Mutating a minibinder against a DUF4760 domain-containing protein

The target, from Burkholderiaceae, has this sequence (possibly one domain of the protein): MQVGAAALSPIIAVVGGWIAWQQVRINRNKLKLDRFDKRFAVHEAAMTFAASVVVNGDLSLTALDEFLAQTRGARFLVSKAVADYLEELHLNAVKFRAVRRSLERVSIPDQERTEYGDRLTEMTEWFQKQLDVIPEKFAPFLSVDDI

The starting binder, 94 residues long: MKELIERKFEMDKEVVKVIKALYKLRKEAGGDEELKRFLKRNGQEGHAVYVELSQAVIDALQDERKIANAWRVYRKLARLVRRLKRIIREVEGQ

Co-folded model of the target and the binder:
Amino acid sequence: MQVGAAALSPIIAVVGGWIAWQQVRINRNKLKLDRFDKRFAVHEAAMTFAASVVVNGDLSLTALDEFLAQTRGARFLVSKAVADYLEELHLNAVKFRAVRRSLERVSIPDQERTEYGDRLTEMTEWFQKQLDVIPEKFAPFLSVDDI
Amino acid sequence: MKELIERKFEMDKEVVKVIKALYKLRKEAGGDEELKRFLKRNGQEGHAVYVELSQAVIDALQDERKIANAWRVYRKLARLVRRLKRIIREVEGQ
């Protein structure tokens, strides 16, 4: 009886330790997947934002607010470098909107209208190029190879 | 998991191809403002297709099954622009 109980205690401890280790491993993987999903959502928010500027040729105050809401916390969720890039994207969108609204004034001289139009074309080209840049900025934080 | 991540990136790339095709069409028309003026001068059909494309691209970014629809709408816009350019050339050539 005493010998049987002594033999069972080491076996139970090994099984318990293995189960506990498996639970830690599963929980760690779950947290990594949750973080990936949130990081990818920020990536998709940036892609959607840049794409809408290119496709629509315009940008609403609501779209600016949604972008900020969708990308808040990127500094801690992803990185300072990515957050700084997203701030650059937002600033360029604000500038684009300002130029767009200036072009819509009723009494713009023809030469000034052409200059605003050329500026919008340049800014739209910049946003189109960001559709390639955004995946590159996020790539280090969306790789599963490091898991 | 790696395959799921790569698939998500590949789907985004497919949508970006539609966006880049639209951008090329705009450049061929003389820029963003020229394309908009061109579409507005030639009625509400062009504006309606442009609005439809905008929504189709956004939808495809959110749902990969809608990538084919984004291409369908792009081709509709491209055909419309080509048709209108032909008509204008014929009128100006008279």

The site is mostly helical. One target stretch, Leu33 to Asn56, mixes hydrophobic groups such as Phe40, Met47 and Val55 with polar ones such as Glu44. Another runs from Thr121 to Asp132, and Val144 and Ile147 complete the surface.

All structures and binding effects here come from computer prediction, not from bench experiments. Each variant is made from the parent, meaning the best design so far, and only a predicted improvement is carried forward. The starting binder has no reliable placement on the target.

1. The way I read the prediction, Phe9Trp with Lys20Arg is a non-event for binding. Both mutations lie in the binder's first helix and preserve side-chain character, one aromatic and one positive. Neither parent nor variant docks convincingly, so there are no contacts to compare.

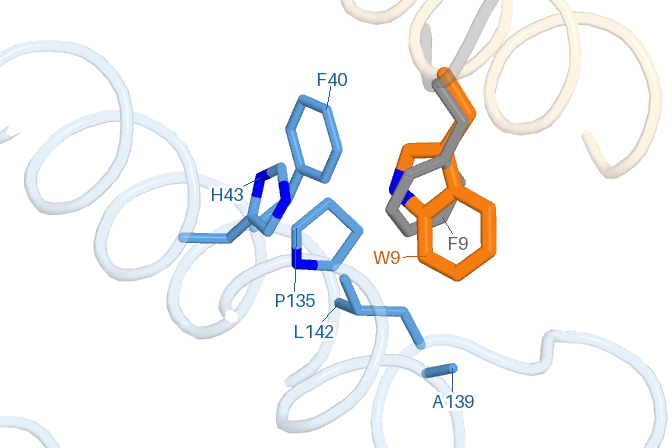
Phe9Trp near target Phe40, His43 and Leu142, with the old side chain gray, the new one orange and target residues blue, as in all the close-ups. Dashes in these pictures mark polar contacts in a single prediction; the text follows the consensus of the predictions, so the two can differ.

2. Carrying Phe9Leu, the binder is improved in predicted binding. It now settles into a definite pose, with Leu9 against target Phe40. A smaller, more flexible hydrophobic group may fit beside that ring more easily than an aromatic one. This becomes the parent.

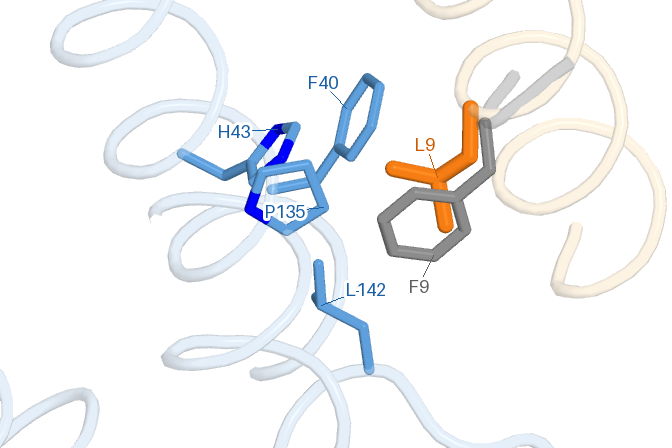
Phe9Leu beside target Phe40, His43 and Leu142.

3. Versus the parent, the Ile19Tyr plus Glu33Leu variant is predicted to be much the weaker binder. Ile19, in the first helix, nestles among target Ala51, Val54, Val55 and Leu131, while Glu33, in the second, forms a salt bridge with target Arg100. The variant has no trustworthy pose. Tyrosine could crowd that hydrophobic patch, and leucine cannot pair with a charge, but the two effects are not separated.

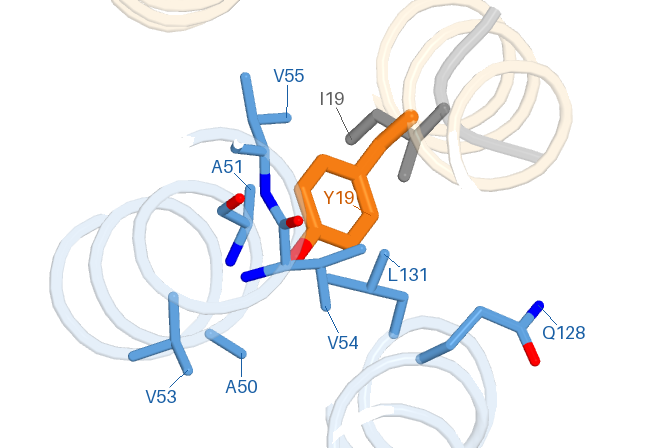
Ile19Tyr, with the variant laid onto the parent's pose, among target Ala51, Val54, Val55 and Leu131.

4. Following Glu33Lys, the modelled complex shows essentially unchanged binding. The salt bridge to target Arg100 goes, and Lys33 finds no lasting partner. Binder Ser54 also loses its hydrogen bond to the target's Val55 backbone. Since even charge reversal is tolerated, the bridge looks dispensable, which casts suspicion on Ile19Tyr in variant 3.

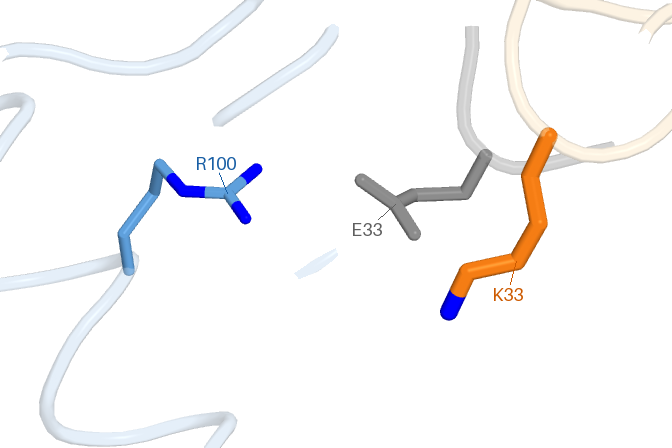
Glu33Lys next to target Arg100.

5. Predicted binding with Leu9Val and Lys20Thr worsens. In the parent, Leu9 rests on target Phe40 and Lys20 pairs with target Asp132; the variant cannot be placed with confidence. Both replacements are shorter and less favorable in a helix, and threonine has no charge, so either could be responsible.

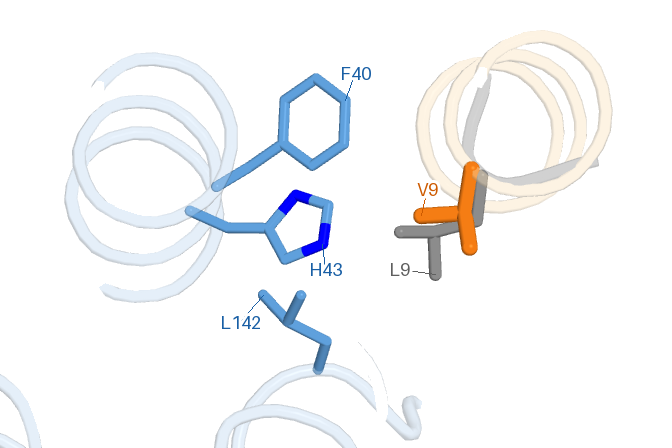
Leu9Val near target Phe40, His43 and Leu142.

6. Of the two, the parent and the Arg26Tyr variant, the better predicted binder is the parent. Arg26, in the first helix, hydrogen bonds to the backbone of target Val54 and Val55. With tyrosine, the docking becomes uncertain. The cause might be the lost bonds or a stiff ring where a flexible chain used to fit.

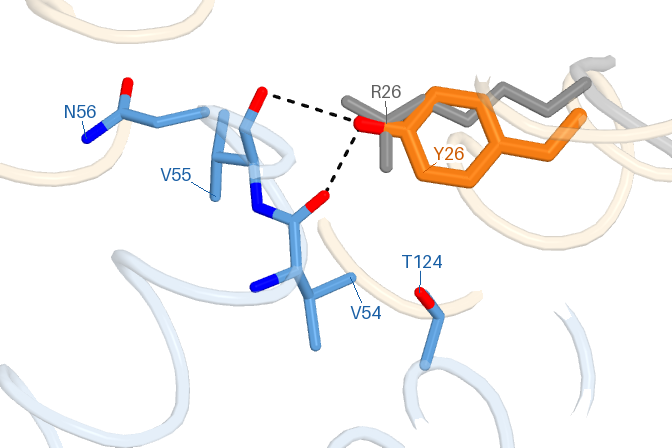
Arg26Tyr by target Val54, Val55 and Asn56.

7. As I see the model, Leu22Glu makes no real difference to binding. Leu22, in the first helix, leans on target Val55, which glutamate only grazes, and binder Arg26 loses its bond to that residue's backbone. Meanwhile binder Lys20 gains a hydrogen bond to target Gln128, and binder Tyr23 meets target Thr124. These changes may offset each other.

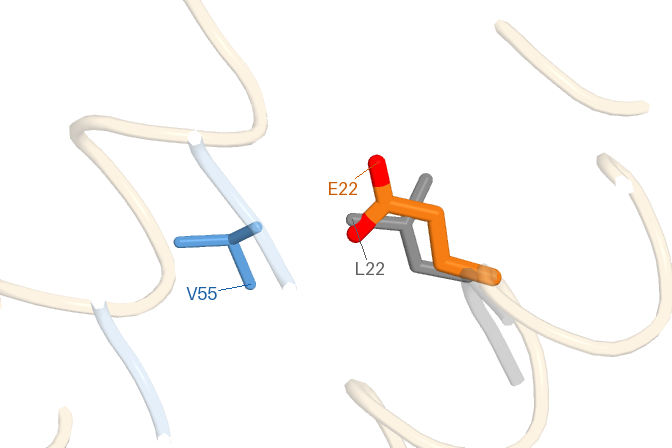
Leu22Glu beside target Val55.

8. Carrying Ile19Thr and Arg26Val, the binder is severely impaired in predicted binding, and its pose is no longer dependable. Threonine puts a smaller, polar group where Ile19 meets the hydrophobic patch around target Val54 and Leu131. Valine cannot make Arg26's hydrogen bonds to the target backbone. This pair alone cannot tell us which matters.

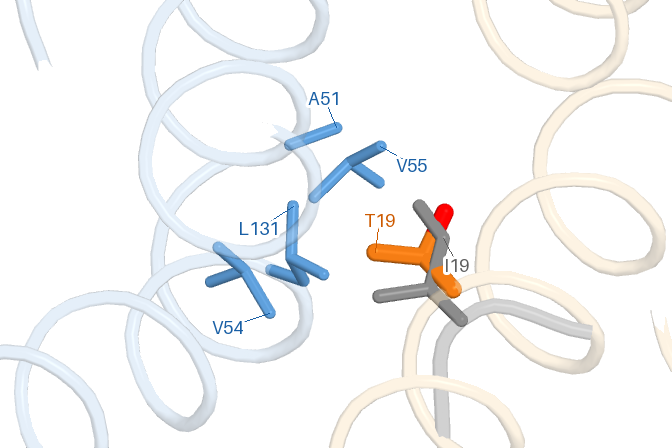
Ile19Thr among target Ala51, Val54, Val55 and Leu131.

9. Versus the parent, the Arg26Val variant is predicted to be about an equally good binder. Val26 makes no persistent contact, but binder Lys20 bonds to target Gln128, binder Tyr23 reaches target Thr124, and binder Tyr50 bonds to the target's Val55 backbone. Arginine's bonds thus look replaceable. That points to Ile19Thr in variant 8, and to the ring itself in variant 6.

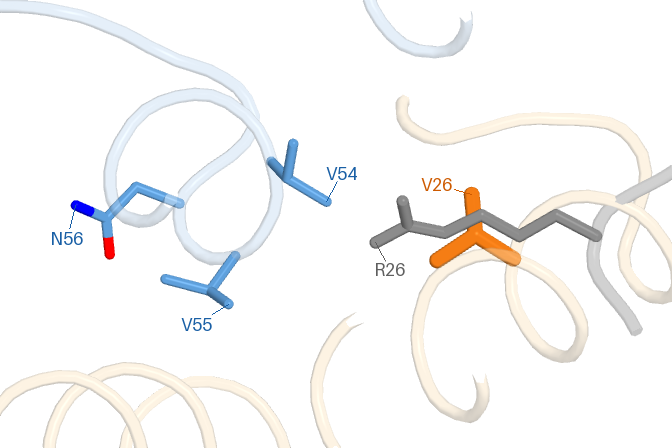
Arg26Val by target Val54, Val55 and Asn56.

10. Following Lys20Leu, the complex shows greatly impaired binding in the prediction. Lysine's salt bridge to target Asp132 is impossible for leucine, and no convincing pose remains. This single mutation suggests that the polar surface here needs a charged partner, and Lys20Thr may have hurt variant 5 for the same reason.

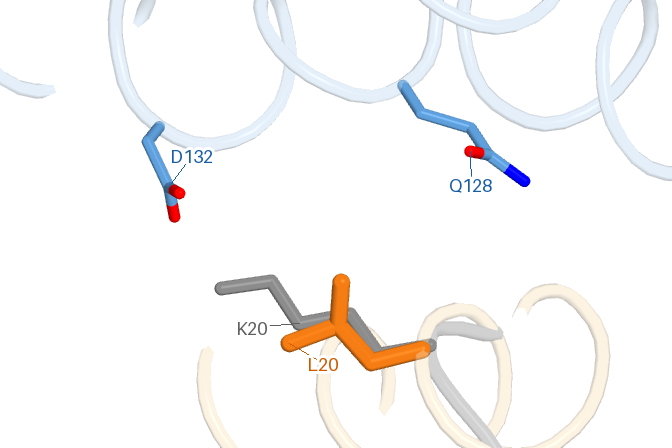
Lys20Leu facing target Gln128 and Asp132.

11. Computed binding with Glu6Tyr holds. Glu6, early in the first helix, lies against target Val144, whereas tyrosine just brushes target Leu142, Ser143 and Val144. Binder Leu9 picks up target Leu142 and binder Tyr23 picks up target Thr124, but binder Ser54 loses its bond to the target's Val55 backbone. The ring seems to find no snug site.

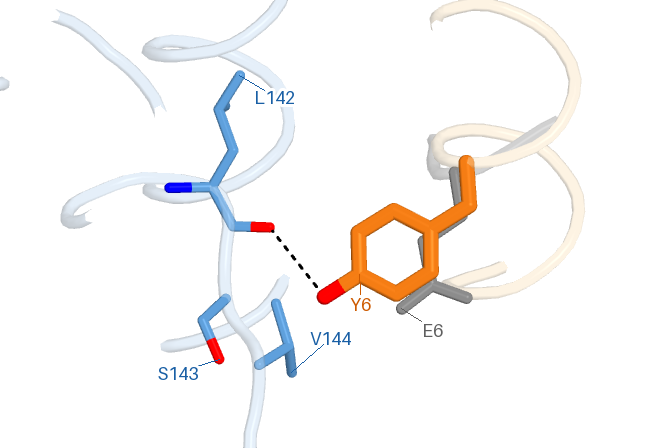
Glu6Tyr alongside target Leu142, Ser143 and Val144.

12. Between the parent and the Ile19Phe plus Lys36Ala variant, the parent is the better predicted binder by far. Lys36, in the second helix, sits close to the like charge of target Arg100, so alanine might have offered relief. Yet the variant has no settled pose. I suspect phenylalanine is too bulky for Ile19's patch at target Ala51, Val54, Val55 and Leu131, though neither mutation is tested alone.

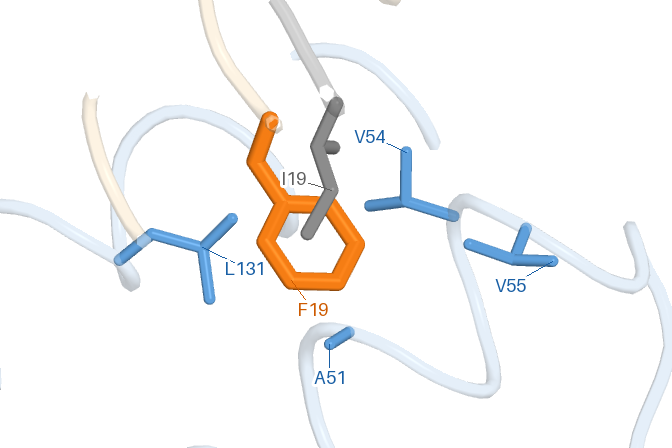
Ile19Phe among target Ala51, Val54, Val55 and Leu131.

13. The way I see it, Asp12Gly is a predicted loss for binding. Asp12 lies near the like-charged target Glu44, but removing it leaves the binder without a clear pose. Glycine in the middle of the first helix may destabilize it enough to outweigh any relief from repulsion.

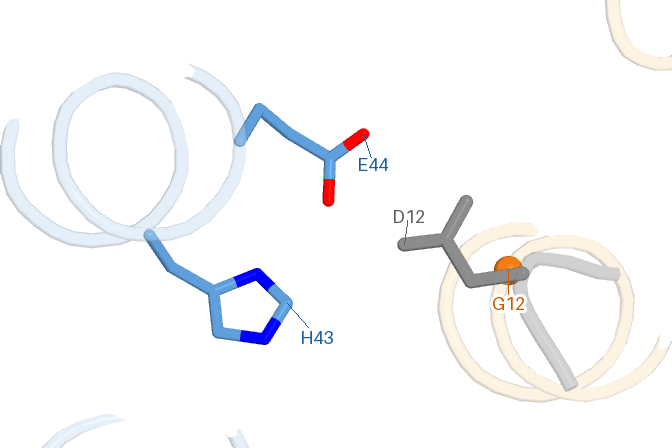
Asp12Gly near target His43 and Glu44.

14. With Glu33Tyr, the binder is about unchanged in predicted binding. It trades the salt bridge to target Arg100 for contact with target Leu103, and binder Lys8 gains a bridge to target Glu44. Position 33 evidently accepts negative, positive and aromatic side chains.

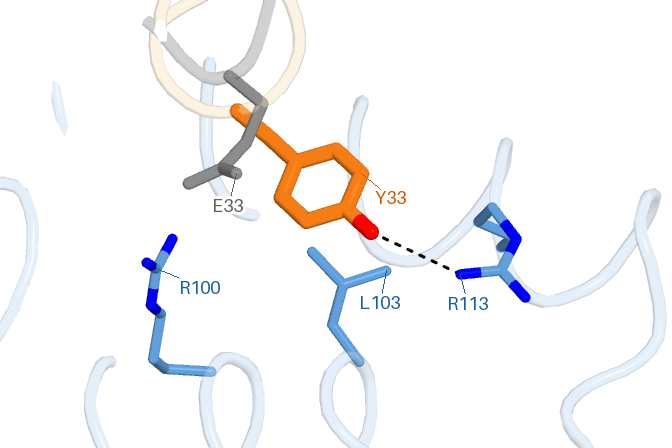
Glu33Tyr with target Arg100, Leu103 and Arg113.

15. Versus the parent, the Arg26Ile variant is probably the stronger binder, going by the model. Isoleucine gives up the backbone bonds to target Val54 and Val55 and only skims Val54. Binder Tyr23 gains target Thr124, and binder Lys20 bonds to both the side chain and backbone of target Gln128. The neutral valine variant does not gain that last backbone bond, so the benefit may come from slightly different seating of the helix. This is the new parent.

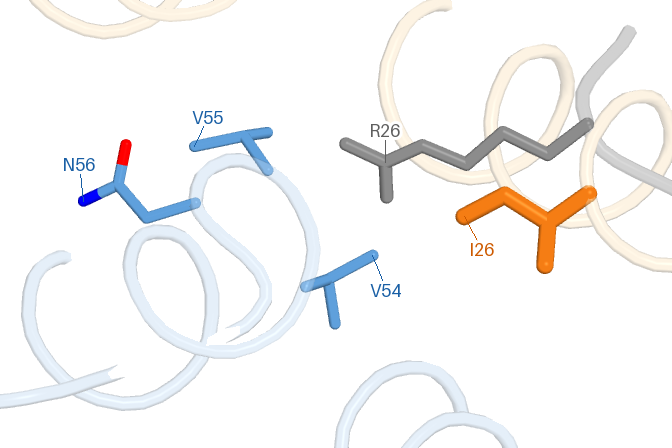
Arg26Ile by target Val54, Val55 and Asn56.

16. Following Val57Ala, the complex shows impaired predicted binding. Val57, in the second helix, presses on target Val55, which alanine hardly reaches. Binder Tyr23 gains target Val54, but binder Ile5 leaves target Phe40 and binder Lys20 loses its bonds to target Gln128. Trimming this hydrophobic support seems to loosen distant contacts too.

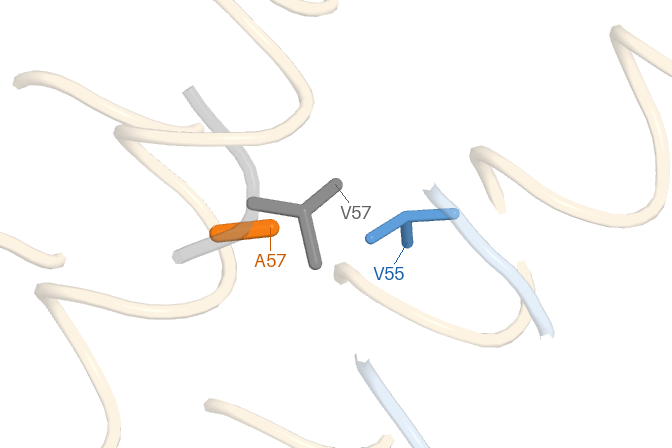
Val57Ala beside target Val55.

17. Expected binding with Lys27Asn worsens. Neither side chain at this first-helix position holds a target contact, so direct interactions do not explain it. Binder Lys20 does lose its bond to the target's Gln128 backbone. Asparagine's poorer helix propensity, or the loss of positive charge near an acidic target surface, might contribute.

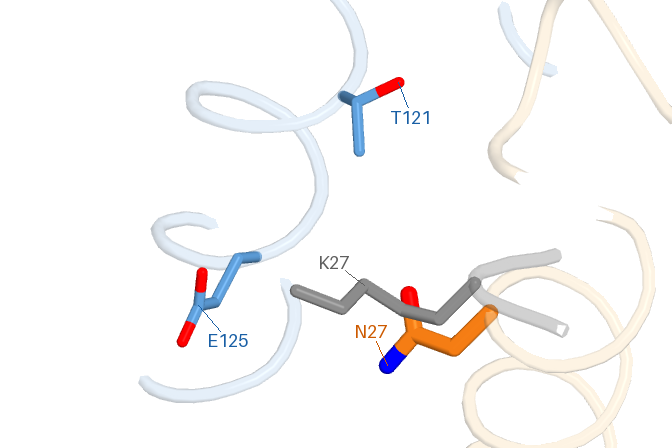
Lys27Asn near target Thr121 and Glu125.

18. Of the parent and the Ile26Arg plus Asn42Leu variant, the variant is by far the better predicted binder, and it is kept. Ile26's faint contact with target Val54 gives way to an arginine hydrogen bond to the target's Val55 backbone. Position 42, in the second helix, has no consistent target contact before or after. The pose shifts: binder Ile5 gains target Phe36, Val144 and Ile147, while binder Met1, Leu9 and Ile19 leave target Leu33, Phe40 and Ala51, respectively. Restoring arginine alone would simply recreate variant 2, so Leu42 appears to make the difference, perhaps by steadying the binder's helices.

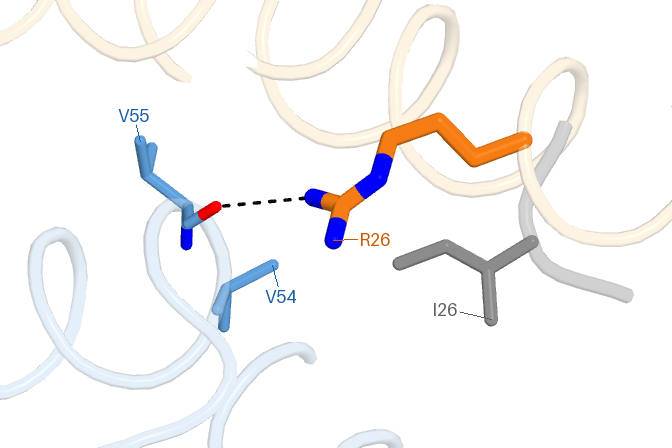
Ile26Arg by target Val54 and Val55.

Variant 18 is the best design overall, with a confidently modelled interface and far better predicted binding than the start. Its only net mutations are Phe9Leu and Asn42Leu: MKELIERKLEMDKEVVKVIKALYKLRKEAGGDEELKRFLKRLGQEGHAVYVELSQAVIDALQDERKIANAWRVYRKLARLVRRLKRIIREVEGQ

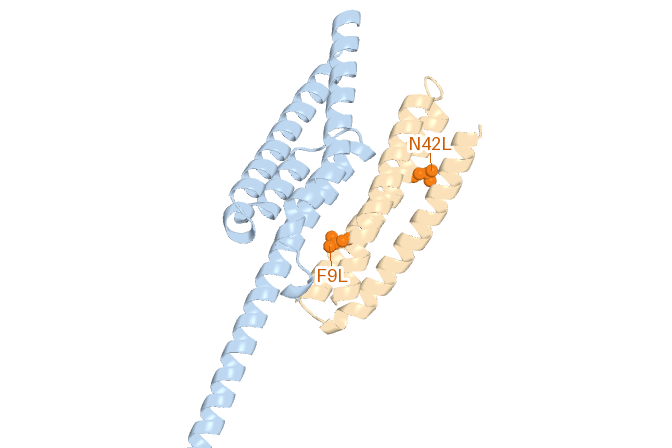
The whole final complex, with the target pale blue, the binder pale orange and side chains that differ from the start as orange spheres.

So what does this target want? The predictions favor two helices presenting mostly aliphatic side chains to its hydrophobic patches. In the final pose, binder Ile5, Val57, Ile58 and Leu61 gather around target Phe40, binder Ile19 covers target Val54 and Val55, and binder Val16 meets target Leu131. Leucine is favored at binder positions 9 and 42, although neither is a steady contact in that pose.

Around those patches, the predictions favor positive charge opposite the target's acids: binder Lys20 with Asp132, Lys27 with Glu125 and Lys8 with Glu44. Of these, Lys20 has the strongest support. Binder Lys40, Gln44, His47 and Ser54 add hydrogen bonds, though none is tested by mutation. Binder positions 6, 22 and 33 tolerate the changes tried, and 26 accepts arginine, isoleucine or valine.

The models argue against removing the charge at binder position 20, shrinking Val57, or introducing glycine at 12, tyrosine at 26 or asparagine at 27. They also disfavor aromatic or polar replacements for Ile19, although that evidence comes entirely from double mutants.